Scientist: The target is a methylated-DNA-[protein]-cysteine S-methyltransferase DNA binding domain-containing protein from Myxococcota.

Target sequence: MTPLAHEIYRQLLRHIRANKHSITYAELAAAVSKKLPTHQRSTTFHAALGEVTAACRAAELPCLPAIVWSAAAHRPSSGYYSIAHPRARTEKSQLEAWEREHASVVRDTARFPPTL

Starting minibinder sequence: SREERQARQALREAEQAPPVPPENEEEDQRDLRALQRQARGADAEERRQIRPLIRDVLQVAYRSQRQGGRGGEAFSAEFLRDLLDLLEALRRA

Here is the predicted structure of the unmutated complex.
Amino acid sequence: MTPLAHEIYRQLLRHIRANKHSITYAELAAAVSKKLPTHQRSTTFHAALGEVTAACRAAELPCLPAIVWSAAAHRPSSGYYSIAHPRARTEKSQLEAWEREHASVVRDTARFPPTL
Amino acid sequence: SREERQARQALREAEQAPPVPPENEEEDQRDLRALQRQARGADAEERRQIRPLIRDVLQVAYRSQRQGGRGGEAFSAEFLRDLLDLLEALRRA
């Protein structure tokens, strides 16, 4: 993973281990920006977040980025769905897939290694 | 350059658009304030990382306007103006 993706993973893991089960894209980008410049609107931020999603899948872990969402839309971005749930093509199926993945992340917090 | 013209066009179009919801504006400004803080202490390498990031966001705004702003992701004029100001400040440093 790129350095930005590693820092995103670290921040997300810190977040769930503090028993905080959701974070917005803007909050995550601001936290990451303390170490590596980024912005929640940038293509590089979303690409790095996608690297984390793919790495979780490859490691047979729940997709940790399922805890990240848009405050305005009250859901994850389309980029999350394209990687985590590519066969979920309707709004209903996307919501159901996301809720299951989010629950798995919360349930399986202890399974996430310090680095991927 | 094409990117500079596109960025200024994005600003002009945002100036003509309805105001962005305050919640959306605050989220963009929160991240921008974090970047502004980092830029104030930035060495030359950090500035080289921040400039292309700003260009990325400006290009996203331009493309979003071409797509009619579907998905509710409009950019405010104030945010785009502040972003352009930061880019210029980093060029002068």

All structures and binding effects here come from computation rather than laboratory measurement.

What does D56->T do in the binder's third helix?

Colleague: Predicted affinity decreases sharply, and the variant has no reliable placement. D56 lies against target S42 and T43, hydrogen bonding to T43 and the backbone of T43 and T44. Threonine probably cannot replace a carboxylate that accepts these bonds. The starting sequence remains the working design.

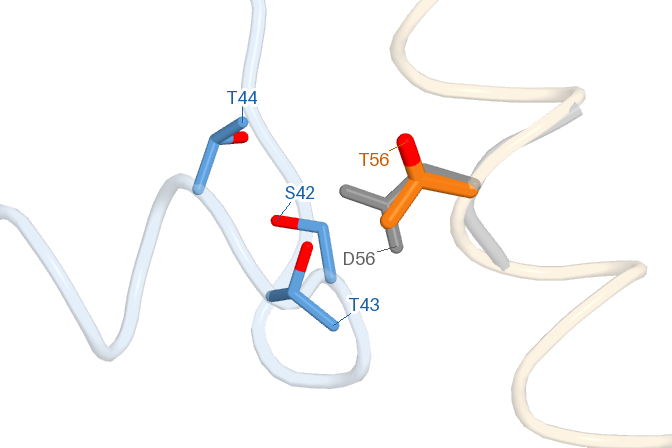
D56->T overlaid on the earlier pose near target S42, T43 and T44, with the old side chain gray, the new orange and target residues blue. These views use one predicted model apiece and draw its polar contacts as dashes; some don't hold up in repeat predictions, and the text doesn't count them.

Scientist: What about D28->P with L35->I, both in helix 2?

Colleague: The pair is computed to be strongly unfavorable, with an uncertain binding mode. D28 normally bonds to target H39 through its backbone, hydrogen bonds to Q40 and forms a salt bridge with R41, while L35 rests on P37 and H39. Proline removes the charge and may distort the helix, though isoleucine could contribute too.

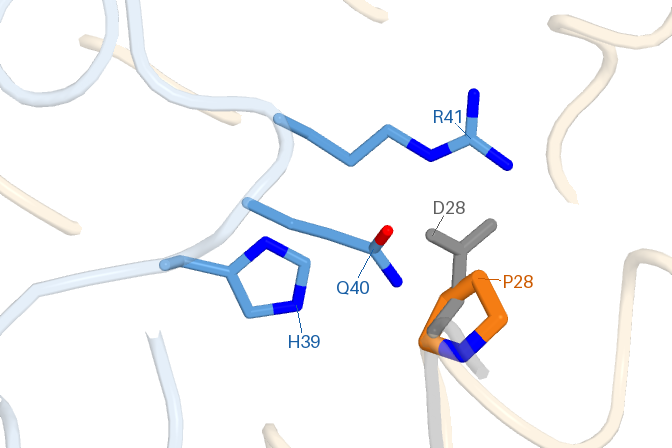
D28->P beside target H39, Q40 and R41.

Scientist: And R30->I with D31->L in that helix?

Colleague: The predicted effect is negative. I30 gives up arginine's contact with target A30. L31 lies against target A29, A30 and H39, but lacks aspartate's hydrogen bond to the Q40 backbone. Burying that polar spot under a hydrocarbon may be costly.

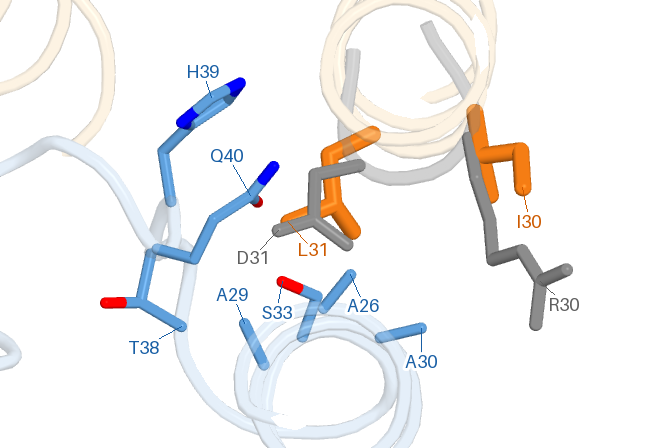
D31->L and R30->I near target A26, A29, A30, H39 and Q40.

Scientist: How does D31->T fare alongside Q38->R?

Colleague: Predicted affinity increases, and both edits enter the working design. T31 hydrogen bonds to target Q40 and the A26 backbone, and nestles against A29 and H39. R38 keeps glutamine's contact with P37 and adds bonds to the backbone of S33 and K34. Carbonyls exposed at a helix end suit arginine, but either edit could supply the gain.

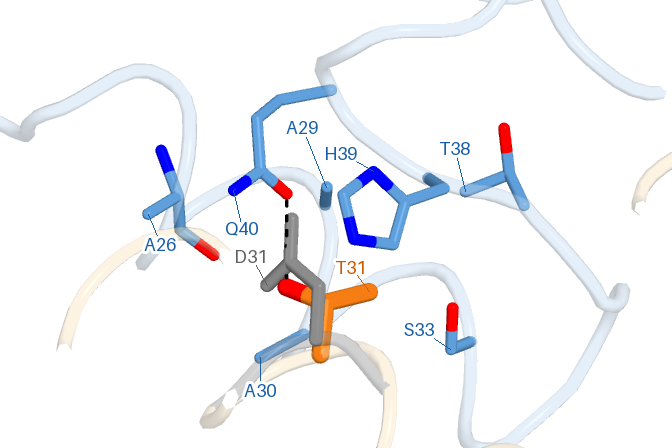
D31->T among target A26, A29, H39 and Q40.

Scientist: What follows from N24->V in helix 2 and E46->L in helix 3?

Colleague: Together they are computed to be favorable, and both are carried forward. Where glutamate only grazes target P37, leucine settles against its nonpolar ring. Position 24 stays peripheral, brushing target A72 and now R41. Leucine offers the clearer explanation, although its effect is not isolated.

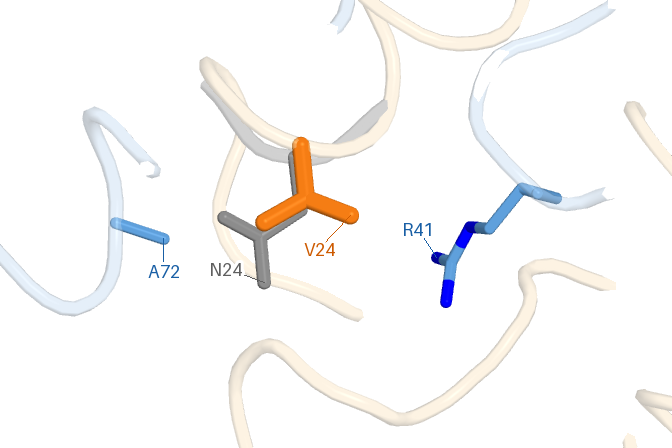
N24->V near target R41 and A72.

Scientist: Suppose we take L35->H with the loop edit G72->D?

Colleague: Predicted affinity decreases steeply, leaving no trustworthy pose. L35 covers target P37 and H39, a surface that polar histidine may suit less well. G72 only skims target R41, but glycine might allow a loop shape that aspartate resists.

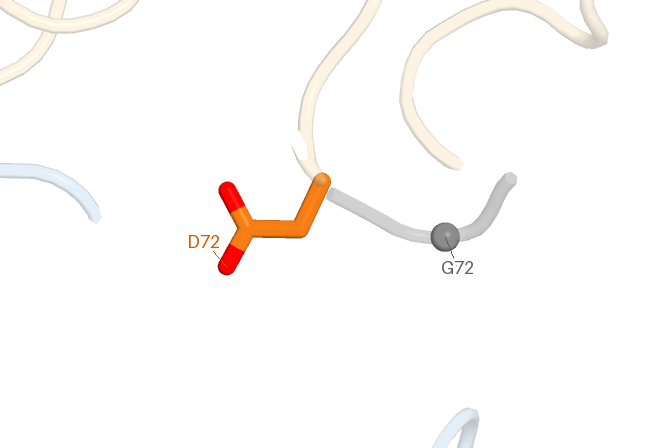
G72->D overlaid on the earlier pose, with no target residue close enough to draw.

Scientist: What of T31->F with F75->Y in the loop?

Colleague: The predicted effect is strongly negative. F31 keeps contact with target H39 but loses A29 and the bond to Q40. Binder E27 and D28 also lose their backbone bonds to target Q40 and H39, suggesting that the ring crowds this region. Y75 still leans on target R41 and adds a hydrogen bond to it, without rescuing the pair.

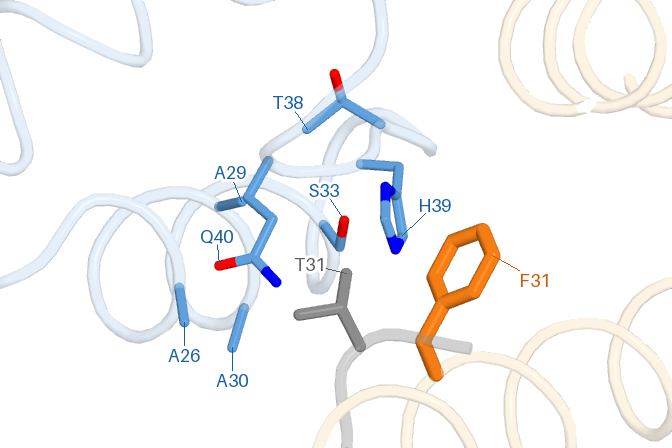
T31->F near target A29, H39 and Q40.

Scientist: Does R30->Q alone matter?

Colleague: Predicted affinity is essentially unchanged. Arginine brushes target E27, and glutamine brushes target A30 instead. Neither seems to contribute much at this edge, and the working design keeps R30.

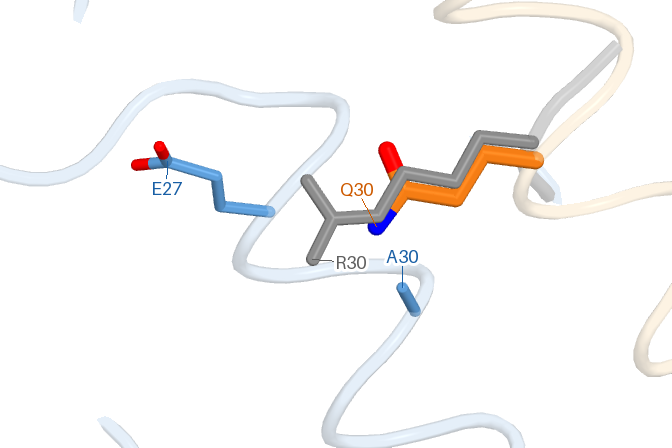
R30->Q beside target E27 and A30.

Scientist: What happens with R38->A and, in helix 3, L53->G?

Colleague: That combination is computed to be unfavorable. R38's bonds to the backbone of target S33 and K34 disappear, as does L53's packing against P37 and T38. Neither replacement reaches the target consistently, and glycine may also loosen the helix.

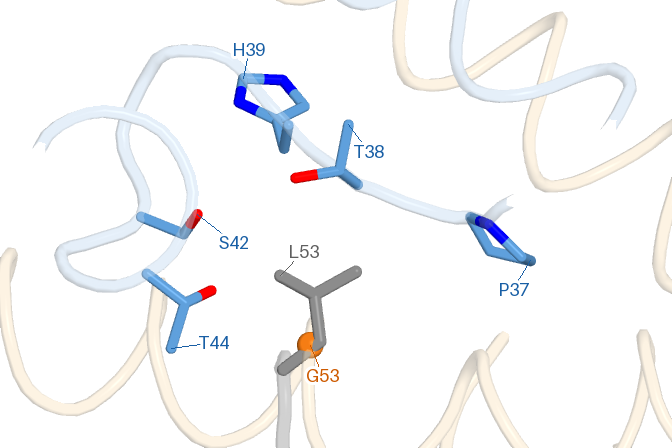
L53->G near target P37 and T38.

Scientist: And V24->A with A74->P in the loop?

Colleague: The predicted effect is neutral, and neither is adopted. A24 drops valine's faint contacts with target R41 and A72. P74 preserves alanine's backbone hydrogen bond to R41, which presumably uses the carbonyl oxygen that proline retains.

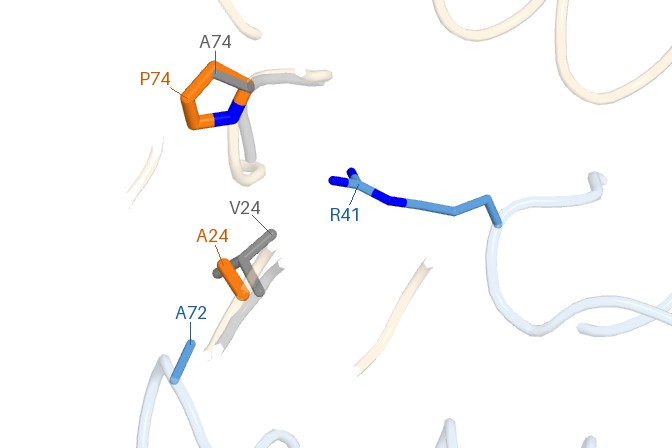
A74->P and V24->A near target R41 and A72.

Scientist: How about E27->R in the binder's second helix?

Colleague: Predicted affinity decreases greatly, and the complex cannot be placed with confidence. Binder E27 sits against target A26 and bonds to Q40 through its backbone. Arginine could in principle make that bond too, so the cause may be its bulk or its positive charge near target R41.

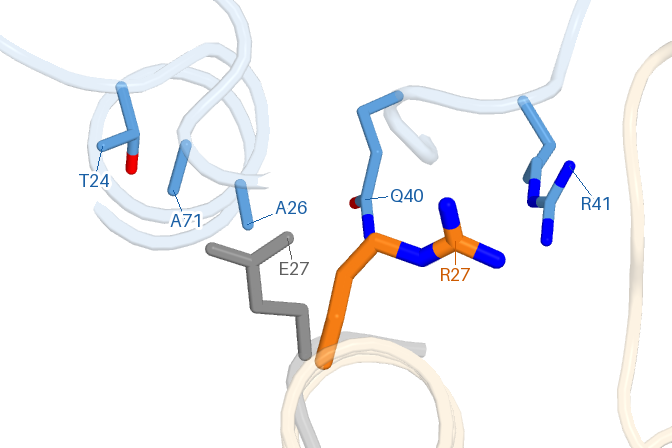
E27->R overlaid on the earlier pose near target A26, Q40 and R41.

Scientist: What does R30->L give?

Colleague: Predicted affinity stays about level, so R30 remains. Leucine trades a glancing contact with target E27 for packing on target A26 and A30. Binder T31 also gains contact with A30 and a bond to H39. Evidently, extra contacts need not improve the prediction.

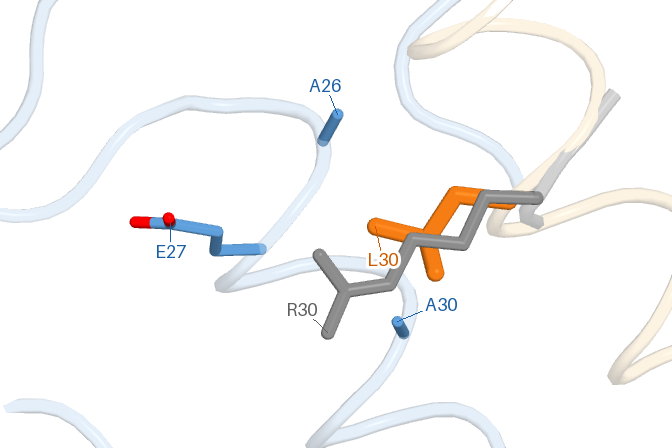
R30->L beside target A26, E27 and A30.

Scientist: And R30->N together with L46->Q?

Colleague: The predicted effect is negative. Neither new residue holds a lasting target contact, so L46's packing on P37 is gone. Binder T31 gains a bond to target H39, but E27 loses its backbone bond to Q40, and D28 its packing on H39 and R41. Position 30's tolerance points toward losing leucine as the cause, though asparagine could also disturb helix 2.

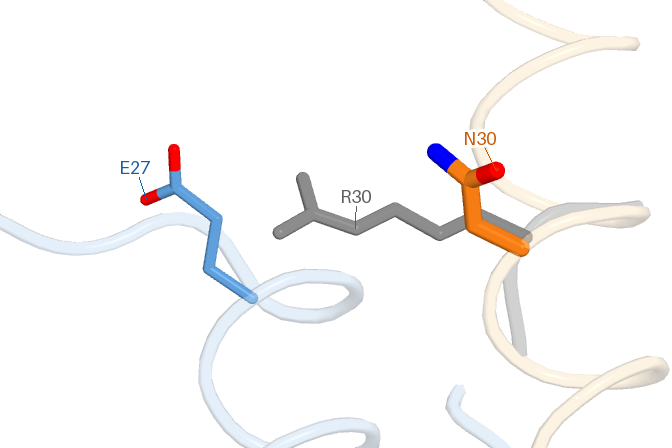
R30->N near target E27.

Scientist: Where do L35->R and R38->Q lead?

Colleague: They are computed to be highly unfavorable, with no dependable pose. L35's nonpolar cover over target P37 and H39 gives way to a charged side chain. Glutamine restores the starting residue at 38, probably forfeiting the bonds to target S33 and K34. Since the starting design accommodates glutamine, R35 is the likelier culprit.

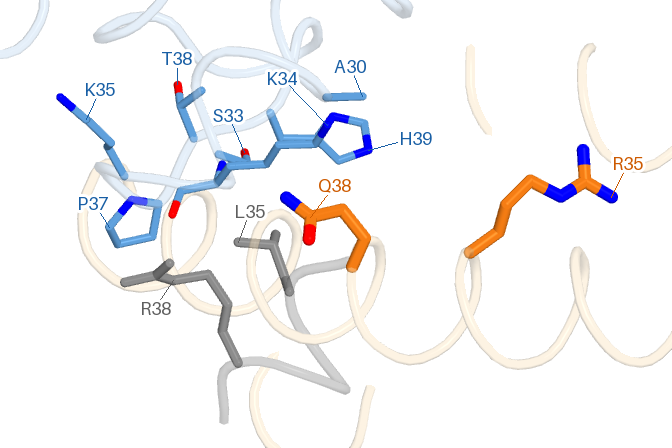
R38->Q and L35->R overlaid on the earlier pose near target S33, K34, P37 and H39.

Scientist: What about E27->Q with F75->L?

Colleague: Predicted affinity decreases by a wide margin, and the binder shifts position. Q27 bonds to the backbone of target P37, abandoning A26 and Q40, while R38 loses its bond to S33. L75 still touches target R41. The acid at 27 or the aromatic ring at 75 may help hold the original orientation.

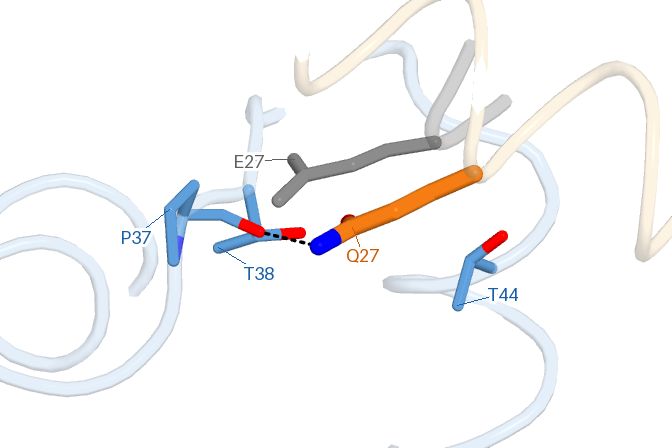
E27->Q near target P37, T38 and T44, with the old binder overlaid on the new pose.

Scientist: How does D28->A do with V57->I in helix 3?

Colleague: The predicted effect is negative, and large. A28 merely touches target R41, losing the salt bridge and the bonds to H39 and Q40. I57 keeps valine's contacts with H39, R41 and S42, so the missing aspartate is the more plausible cause. Binder E73 gains a salt bridge to R41 and F79 packs against that arginine, without making up the loss.

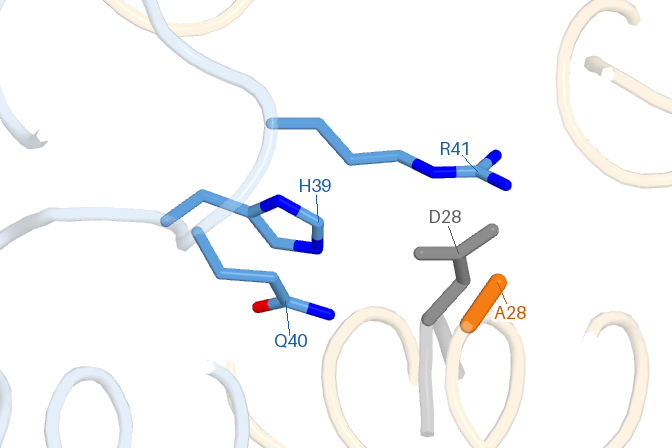
D28->A beside target H39, Q40 and R41.

Scientist: And R38->W by itself?

Colleague: Predicted affinity increases, and W38 joins the working design. Tryptophan keeps the hydrogen bond to the backbone of target S33, gives up the one to K34, and spreads over K35, L36 and P37. Its ring pairs a hydrogen bond donor with a broad nonpolar face, which apparently outweighs the lost bond and binder L35's lost contact with H39.

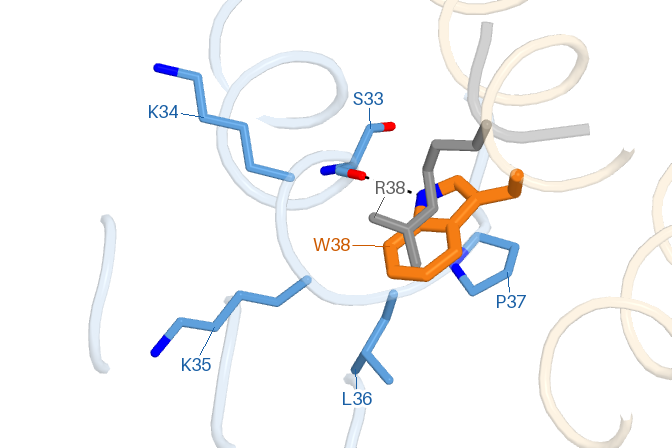
R38->W beside target S33, K34, K35, L36 and P37.

Scientist: Which design comes out best overall?

Colleague: The one from that step, carrying N24->V, D31->T, Q38->W and E46->L. Its predicted affinity is far above the start's, and its interface is modelled with confidence.

Final sequence: SREERQARQALREAEQAPPVPPEVEEEDQRTLRALQRWARGADAELRRQIRPLIRDVLQVAYRSQRQGGRGGEAFSAEFLRDLLDLLEALRRA

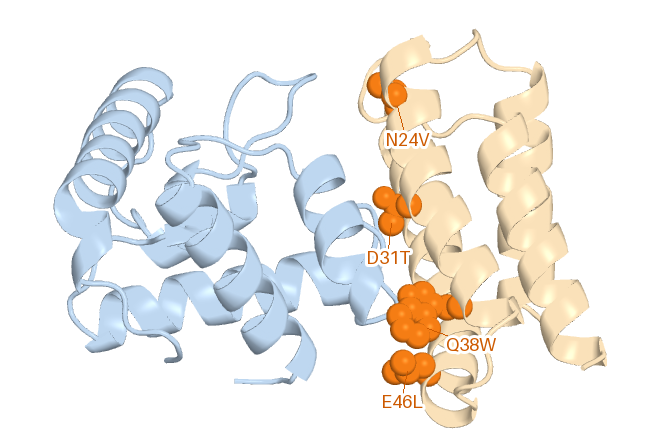
The final complex, with the target pale blue, the binder pale orange and side chains that differ from the start as orange spheres.

Scientist: So what does this target want from a binder?

Colleague: The predictions favor gripping its stretch from P37 to T44. Around target P37, they favor nonpolar binder side chains: L35, L46, I50 and L53, plus W38, which also bonds to the S33 backbone.

Along target H39 to R41, they favor acidic E27 and D28 and a small hydrogen bonding residue such as T31. Binder V57, F75 and F79 provide packing there, while the backbone at 73 and 74 holds R41. D56 anchors the far end at target T43 and T44. Binder positions 24 and 30 look more forgiving, and 74 appears to accept proline.

The predictions argue against threonine at 56 and arginine at 27. With less certainty, because the edits come in pairs, they also disfavor removing the acid at 28, placing bulky hydrophobic residues at 31, putting polar ones at 35 or 46, and stripping the side chains from 38 and 53.